# Interface mutations in a nanobody against nicotinamide-nucleotide adenylyltransferase

Target sequence: MKALFIGRFQPFHKGHLHAIKRAMKKFDLTVAIGSSDKSNTKSNPFSFEERKRMIEACLGDKVKIIDAEDKRTDEEWAESLMKKAEFDVVITGSEWIKKCFKNKKEILDPDFLEPKKYNGTRIREMIAKGKKWEHLVPPQVRKIIREIDGEKRIKELYEGD

Starting nanobody (VHH): QVQLQESGGGLVQAGGSLRLSCAASGRIDSNFIMGWFRQAPGKEREFVTAIRWSGGSTNYADSVKGRFTISRDNAKNTAYLQMNSLKPEDTAVYYCAGLDSMGRISFDEVDYWGQGTQVTVSS

Backbone model:
């Protein structure tokens, strides 16, 4: 069975990796990077290509990665994803995404690791405040964030807005 | 970038009604999703309801469906949660939540949180 795992991955973190690895045991998995057309903002500091690189550094070619651009309507958004990939199951904890695929696909919740600890908003805020964040992401992601000056980018985004 | 200001909590008798407000300051676009989570003492924060700013599409948790109504006032950048037929089980801190991109509105993907407002439903 084929499944679509949807997330923003801003950044890709240990909670994401845990959930994806568990889904890969059950499904032929495609990962959709949400809001793929947004970058360089507080909420979406990393580009699609940067996020794709983070995932590929952890998982190699074991998963297919597609972009999921924001659309004007939920129906247009869901239709765009169904054109880009084949999937029978959508893996999401989002009530909004569940509504988009209701009566179209089977829906499963992700098996997230400690979601209070491993979440993108918390990680971005910790980076902005100069707090220790490196333990919340895989080593490969930590290396990429440093290589692209991602800490500086996030700090400037929080200061400039 | 967006700040959420909540109001409207309080003490109410079981069976009663209460209305919460959440005003967003800053820029919000048509893809913005605004809503509420709630957290009872000793429990995890759980989804209650959300509304998409463009078009007004709504989602409700099963536990509140038919009793709660979310709406918005585009001119004031404000979402409203009308809570009717309140039960003691609805007692919680209610957190306004915002997401400025098309994605899931869940605890780990929420971009903006309000500070929370207490709702207490007496039996």
């Amino acid at each position: 069975m084929k499944a679509l795992f949807i997330g923003r991955f801003q950044p890709f973190h240990k909670g994401h990796l845990h959930a994806i690895k568990r889904a890969m045991k059950k499904f032929d998995l495609t990962v959709a990077i949400g809001s793929s057309d947004k970058s360089n903002t507080k909420s979406n500091p990393f580009s699609f290509e940067e996020r794709k690189r983070m995932i590929e550094a952890c998982l190699g070619d074991k998963v297919k990665i597609i972009d999921a651009e924001d659309k004007r309507t939920d129906e247009e958004w869901a239709e765009s994803l169904m054109k880009k990939a084949e999937f029978d199951v959508v893996i999401t904890g989002s009530e909004w995404i569940k509504k988009c695929f209701k009566n179209k696909k089977e829906i499963l919740d992700p098996d997230f690791l400690e979601p209070k600890k491993y979440n993108g908003t918390r990680i971005r805020e910790m980076i902005a405040k100069g707090k220790k964040w490196e333990h919340l992401v895989p080593p490969q992601v930590r290396k990429i964030i440093r290589e692209i000056d991602g800490e500086k980018r996030i700090k400037e985004l929080y200061e400039g807005d | 970038q967006v700040q959420l200001q909540e109001s409207g909590g309080g003490l109410v008798q079981a069976g009663g009604s209460l209305r919460l407000s959440c005003a967003a300051s800053g820029r919000i676009d048509s893809n913005f999703i605004m809503g509420w989570f709630r957290q009872a003492p000793g429990k995890e924060r759980e989804f209650v309801t959300a509304i998409r700013w463009s078009g007004g599409s709504t989602n409700y948790a099963d536990s509140v469906k038919g009793r709660f109504t979310i709406s918005r006032d585009n001119a004031k950048n404000t979402a409203y949660l009308q809570m009717n037929s309140l039960k003691p089980e609805d007692t919680a801190v209610y957190y306004c939540a915002g997401l400025d991109s098309m994605g899931r509105i869940s605890f780990d993907e929420v971009d903006y949180w309000g500070q929370g407002t207490q709702v207490t439903v007496s039996s």

The target was the nicotinamide-nucleotide adenylyltransferase of a Candidatus Aenigmatarchaeota archaeon. Its site combined a basic patch (Arg8, Arg124), an acidic stretch (Asp70 to Asp74) and the aromatic surfaces of Trp77 and Trp96. The nanobody's CDR2 lay against target Trp96, while CDR3 extended from target Trp77 to the basic patch. Residues are numbered sequentially along each chain, not by an antibody scheme. All structures and binding outcomes were computed rather than measured. Each variant was compared with the current lead, initially the starting nanobody.

## T58I and G103V

T58I with G103V left the modelled interface about as favorable as before, and neither was retained. Position 58 kept its backbone hydrogen bond to target Lys99, an interaction needing no particular side chain. Val103 filled space against target Gly7, Arg8 and Gly34, but the added packing brought no net gain.

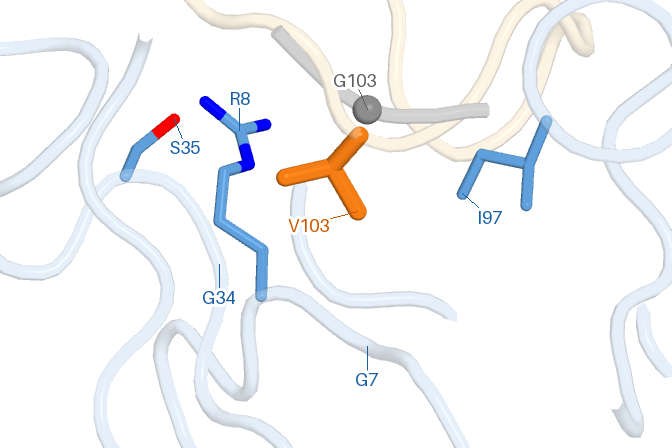
G103V near target Gly7, Arg8 and Gly34, with the old side chain gray, the new one orange and target residues blue. Only one of the repeated predictions is pictured each time, with dashes for its possible hydrogen bonds; only those that persist from model to model count as bonds in the text.

## I33N and D100S

Together, I33N and D100S were predicted to destabilize the complex. Ile33 had rested on target Trp96, and Asp100 had hydrogen-bonded to target Lys38 and Ser43. The variant could not be positioned reliably, and either lost hydrophobic surface or lost charge may have been responsible.

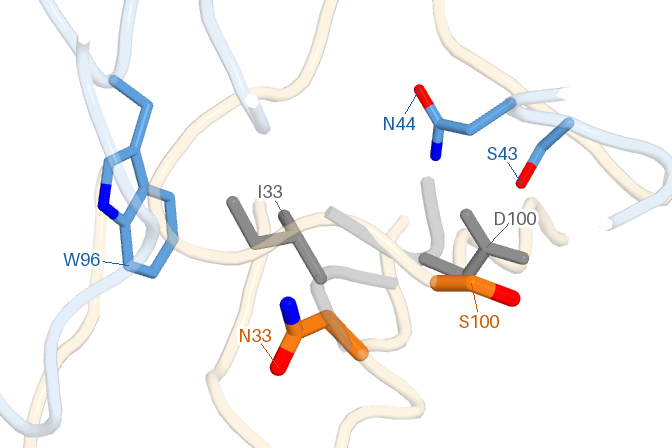
D100S and I33N with target Ser43, Asn44 and Trp96.

## T58V, S106A, F107I and D111N

With T58V, S106A, F107I and D111N, the modelled interface deteriorated. Phe107 had contacted target Pro115, and Asp111 had formed salt bridges with target Arg8 and Arg124. Neutralizing that aspartate was a plausible cause, although the combined mutations and an uncertain structure prevented attribution.

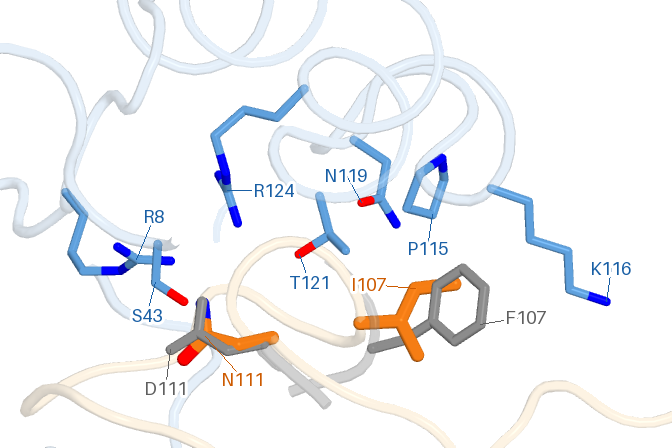
D111N and F107I with target Arg8, Pro115 and Arg124.

## D111Q

D111Q alone was predicted to destabilize the complex. No dependable binding mode emerged. Glutamine can form hydrogen bonds but is longer than aspartate and uncharged, which suggested that target Arg8 and Arg124 favored a compact, negative partner.

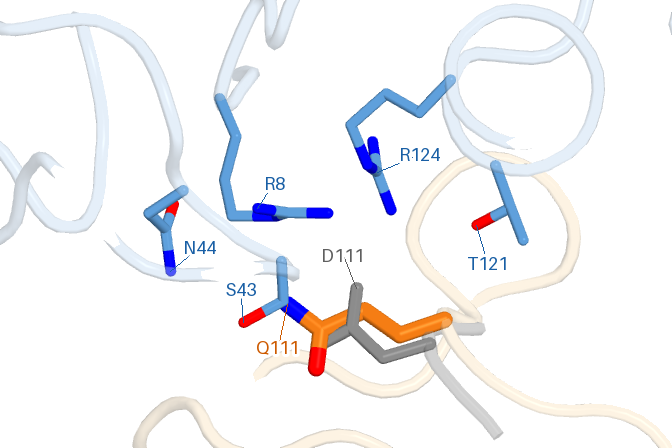
D111Q with target Arg8, Ser43 and Arg124.

## S57Y and Y112N

Combining S57Y and Y112N caused the modelled interface to deteriorate. Ser57 had touched target Trp96, and Tyr112 had hydrogen-bonded to target Ser43. Tyrosine may have crowded the first position, or asparagine fallen short at the second, but the model was too uncertain to tell.

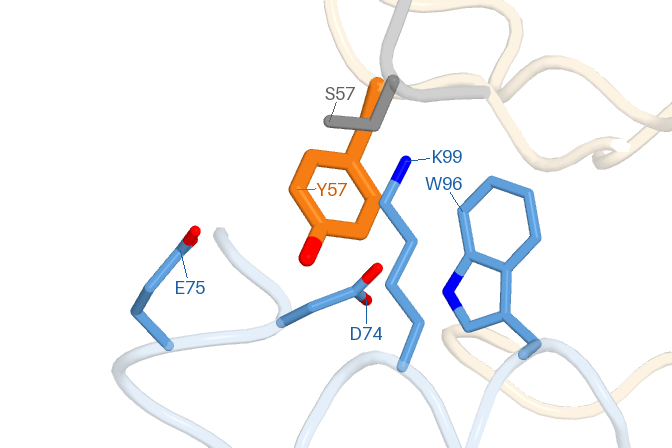
S57Y with target Asp74, Trp96 and Lys99.

## I105T

I105T improved the modelled interface, and this variant became the current lead. Ile105 had made a backbone hydrogen bond to target Ser94. Thr105 settled against target Phe5 and Phe112, and its backbone bonded to target Thr92, Gly93 and Ser94. The smaller side chain may have let CDR3 fit more closely along this loop.

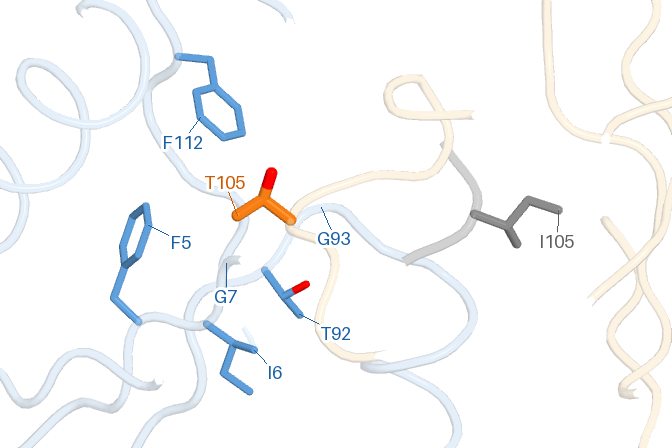
I105T near target Phe5, Thr92, Gly93 and Phe112, with the old binder superposed on the new pose.

## D100N and Y112F

D100N with Y112F was predicted to destabilize the complex severely, and no reliable arrangement was found. In the current lead, Asp100 formed a salt bridge with target Arg8, whereas Tyr112 only grazed target Ser43. Losing the charge therefore seemed more damaging than losing the hydroxyl, though neither was tested alone.

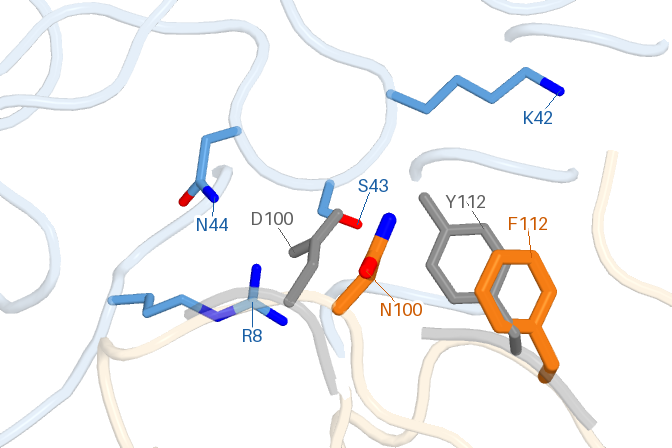
D100N and Y112F with target Arg8, Lys42 and Ser43.

## L99V and R104H

After L99V and R104H, the modelled interface improved greatly, and both were carried forward. Arg104 had sat near the likewise positive target Arg8, whereas His104 packed against target Gly7 and Arg8. A mostly neutral ring probably relieved repulsion, outweighing the backbone hydrogen bonds lost at binder positions 103 and 105. Position 99 made no consistent target contact before or after, but an indirect contribution remained possible.

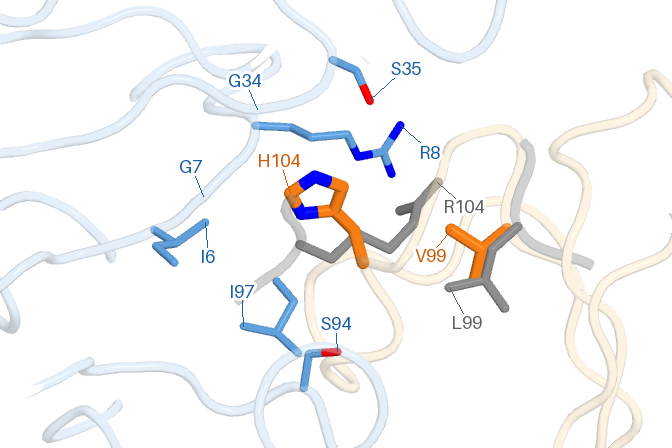
R104H and L99V with target Gly7, Arg8 and Ile97.

## M102R, G103R, T105F and V110I

M102R, G103R, T105F and V110I were together predicted to stabilize the complex, and all entered the current lead. Where glycine had offered only backbone, Arg103 formed a salt bridge with target Asp74, lay against Trp77 and hydrogen-bonded to the target backbone from Lys71 to Thr73. Arg102 traded methionine's broad packing for hydrogen bonds to the same stretch. Phe105 and Ile110 kept backbone bonds to target Ser94 and Thr121, respectively. Arginine's reach and charge plausibly suited this acidic region, but no mutation was isolated.

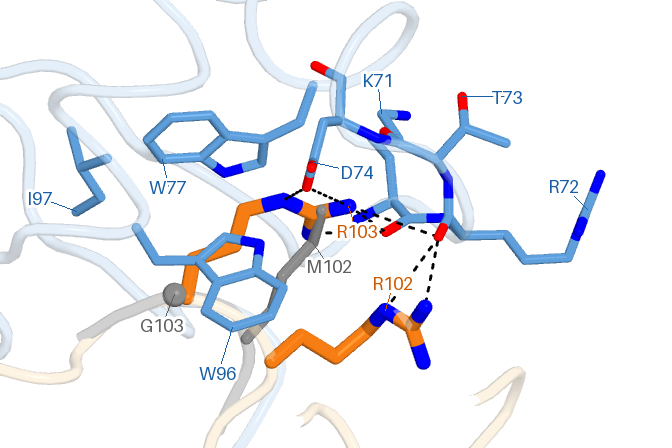
G103R and M102R with target Lys71, Arg72, Asp74 and Trp77.

## R52H, R103H, S106L and D108L

On introducing R52H, R103H, S106L and D108L, the modelled interface deteriorated sharply, leaving no trustworthy geometry. Both arginines had paired with target Asp74, a role that the shorter, largely uncharged histidine would fill poorly. The leucines may also have disturbed the fit of Ser106 at target Gly93 and Ser94, or of Asp108 at target Phe112.

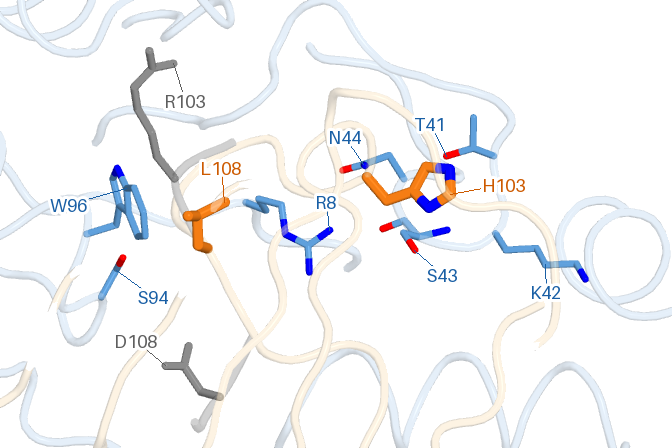
R103H and D108L near target Arg8, Ser43, Ser94 and Trp96, with the variant superposed on the earlier design's pose.

## R103Y and S106A

R103Y with S106A left predicted stability essentially unchanged, so the current lead stood. Tyr103 gave up the salt bridge to target Asp74 but packed among target Asp70, Trp77 and Ile97, still bonding to the Lys71 backbone. Aromatic packing may thus have compensated for charge. Ala106 preserved serine's contacts with target Gly93 and Ser94.

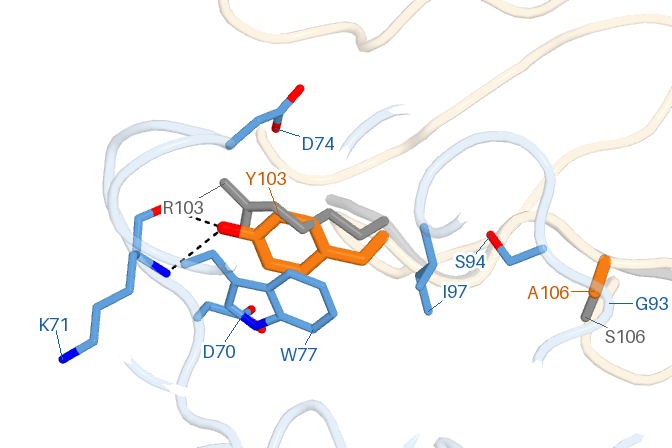
R103Y and S106A with target Asp70, Trp77, Ser94 and Ile97.

## R52W and R102E

R52W and R102E had little net effect on the modelled interface and were not kept. Trp52 stayed against target Trp96 without the salt bridge to Asp74. Glu102 bonded to the target Lys71 backbone but brought negative charge near Asp70. New contacts, including binder Ser101 with target Arg8, may have offset these costs.

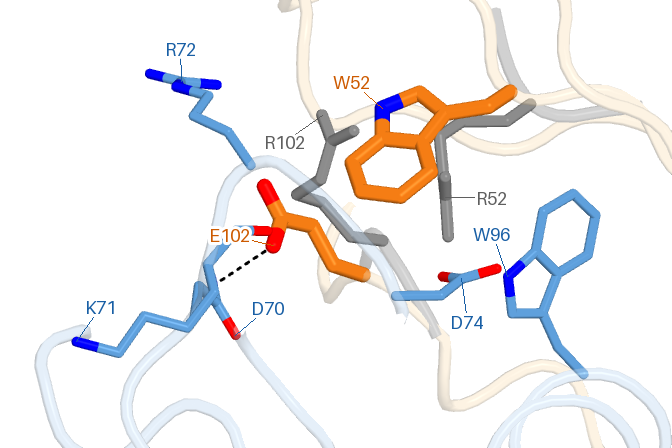
R102E and R52W with target Asp70, Lys71, Asp74 and Trp96.

## I33T and F107Y

The pair I33T and F107Y was predicted to stabilize the complex and joined the current lead. Thr33 still met target Trp96, while Tyr107 retained target Pro115 but no longer packed against Lys116. Elsewhere, binder Gln1 gained contacts with target Lys42 and Asp161. These shifts did not clearly explain the gain.

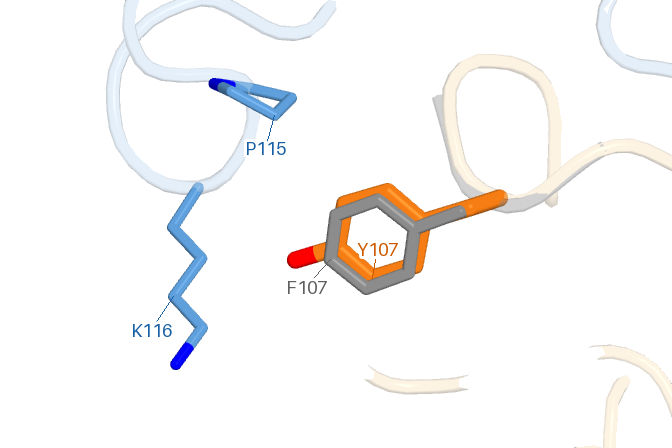
F107Y with target Pro115 and Lys116.

## S57N

S57N was roughly neutral for predicted stability and was not adopted. Asparagine lay more fully against target Trp96, which serine only brushed in the current lead, but this extra contact apparently counted for little.

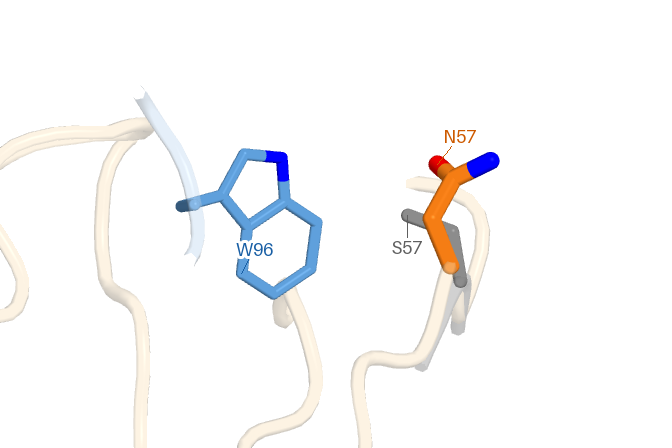
S57N with target Trp96.

## R102Y and S106N

With R102Y and S106N, the modelled interface deteriorated. Tyr102 exchanged a hydrogen bond to the target Arg72 backbone for packing against Asp70, while Asn106 remained beside target Gly93 and Ser94. Binder Arg52 lost its salt bridge to target Asp74, and binder Phe105 its backbone bond to target Ser94, so the cost may have been partly indirect.

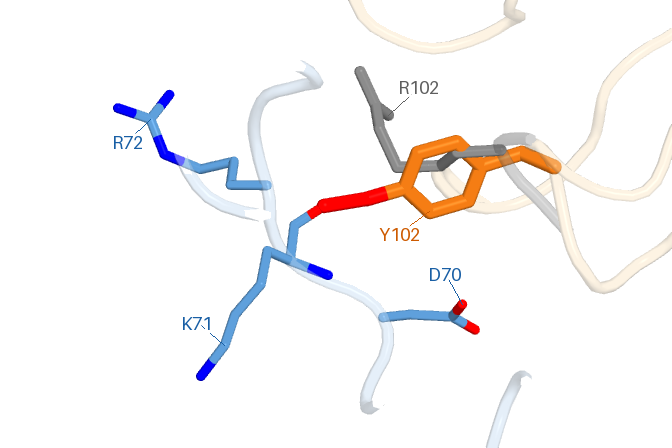
R102Y with target Asp70, Lys71 and Arg72.

## The resulting design and the target's preferences

The best design carried I33T, L99V, M102R, G103R, R104H, I105F (by way of threonine), F107Y and V110I. Its interface was modelled with confidence and predicted to be far more favorable than the starting one.

Final sequence: QVQLQESGGGLVQAGGSLRLSCAASGRIDSNFTMGWFRQAPGKEREFVTAIRWSGGSTNYADSVKGRFTISRDNAKNTAYLQMNSLKPEDTAVYYCAGVDSRRHFSYDEIDYWGQGTQVTVSS

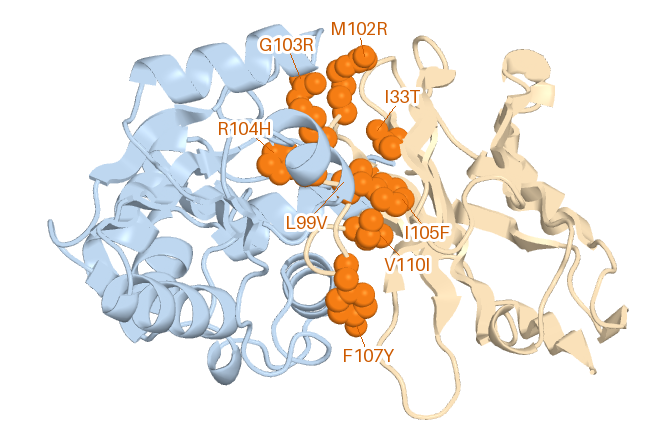
The whole final complex, with the target pale blue, the binder pale orange and side chains differing from the start as orange spheres.

The predictions favored an interface carried mainly by CDR3. Near target Arg8, Ser43 and Arg124, they favored acidic binder residues: Asp111 most clearly, probably Asp100, and possibly Glu109, which was never varied. Position 104 appeared to suit a mostly neutral ring. Position 103 suited a large side chain, arginine or tyrosine, reaching target Trp77 and the Lys71 backbone. Binder positions 33 and 52 covered target Trp96 and accepted more than one chemistry, position 107 offered an aromatic ring to target Pro115, and positions 105 and 110 bonded through their backbones.

The predictions argued against neutralizing the two aspartates or placing positive charge beside target Arg8. Less certainly, they disfavored enlarging position 106 or removing Arg52 and Arg103 together, although variants retaining either partner for target Asp74 held their ground.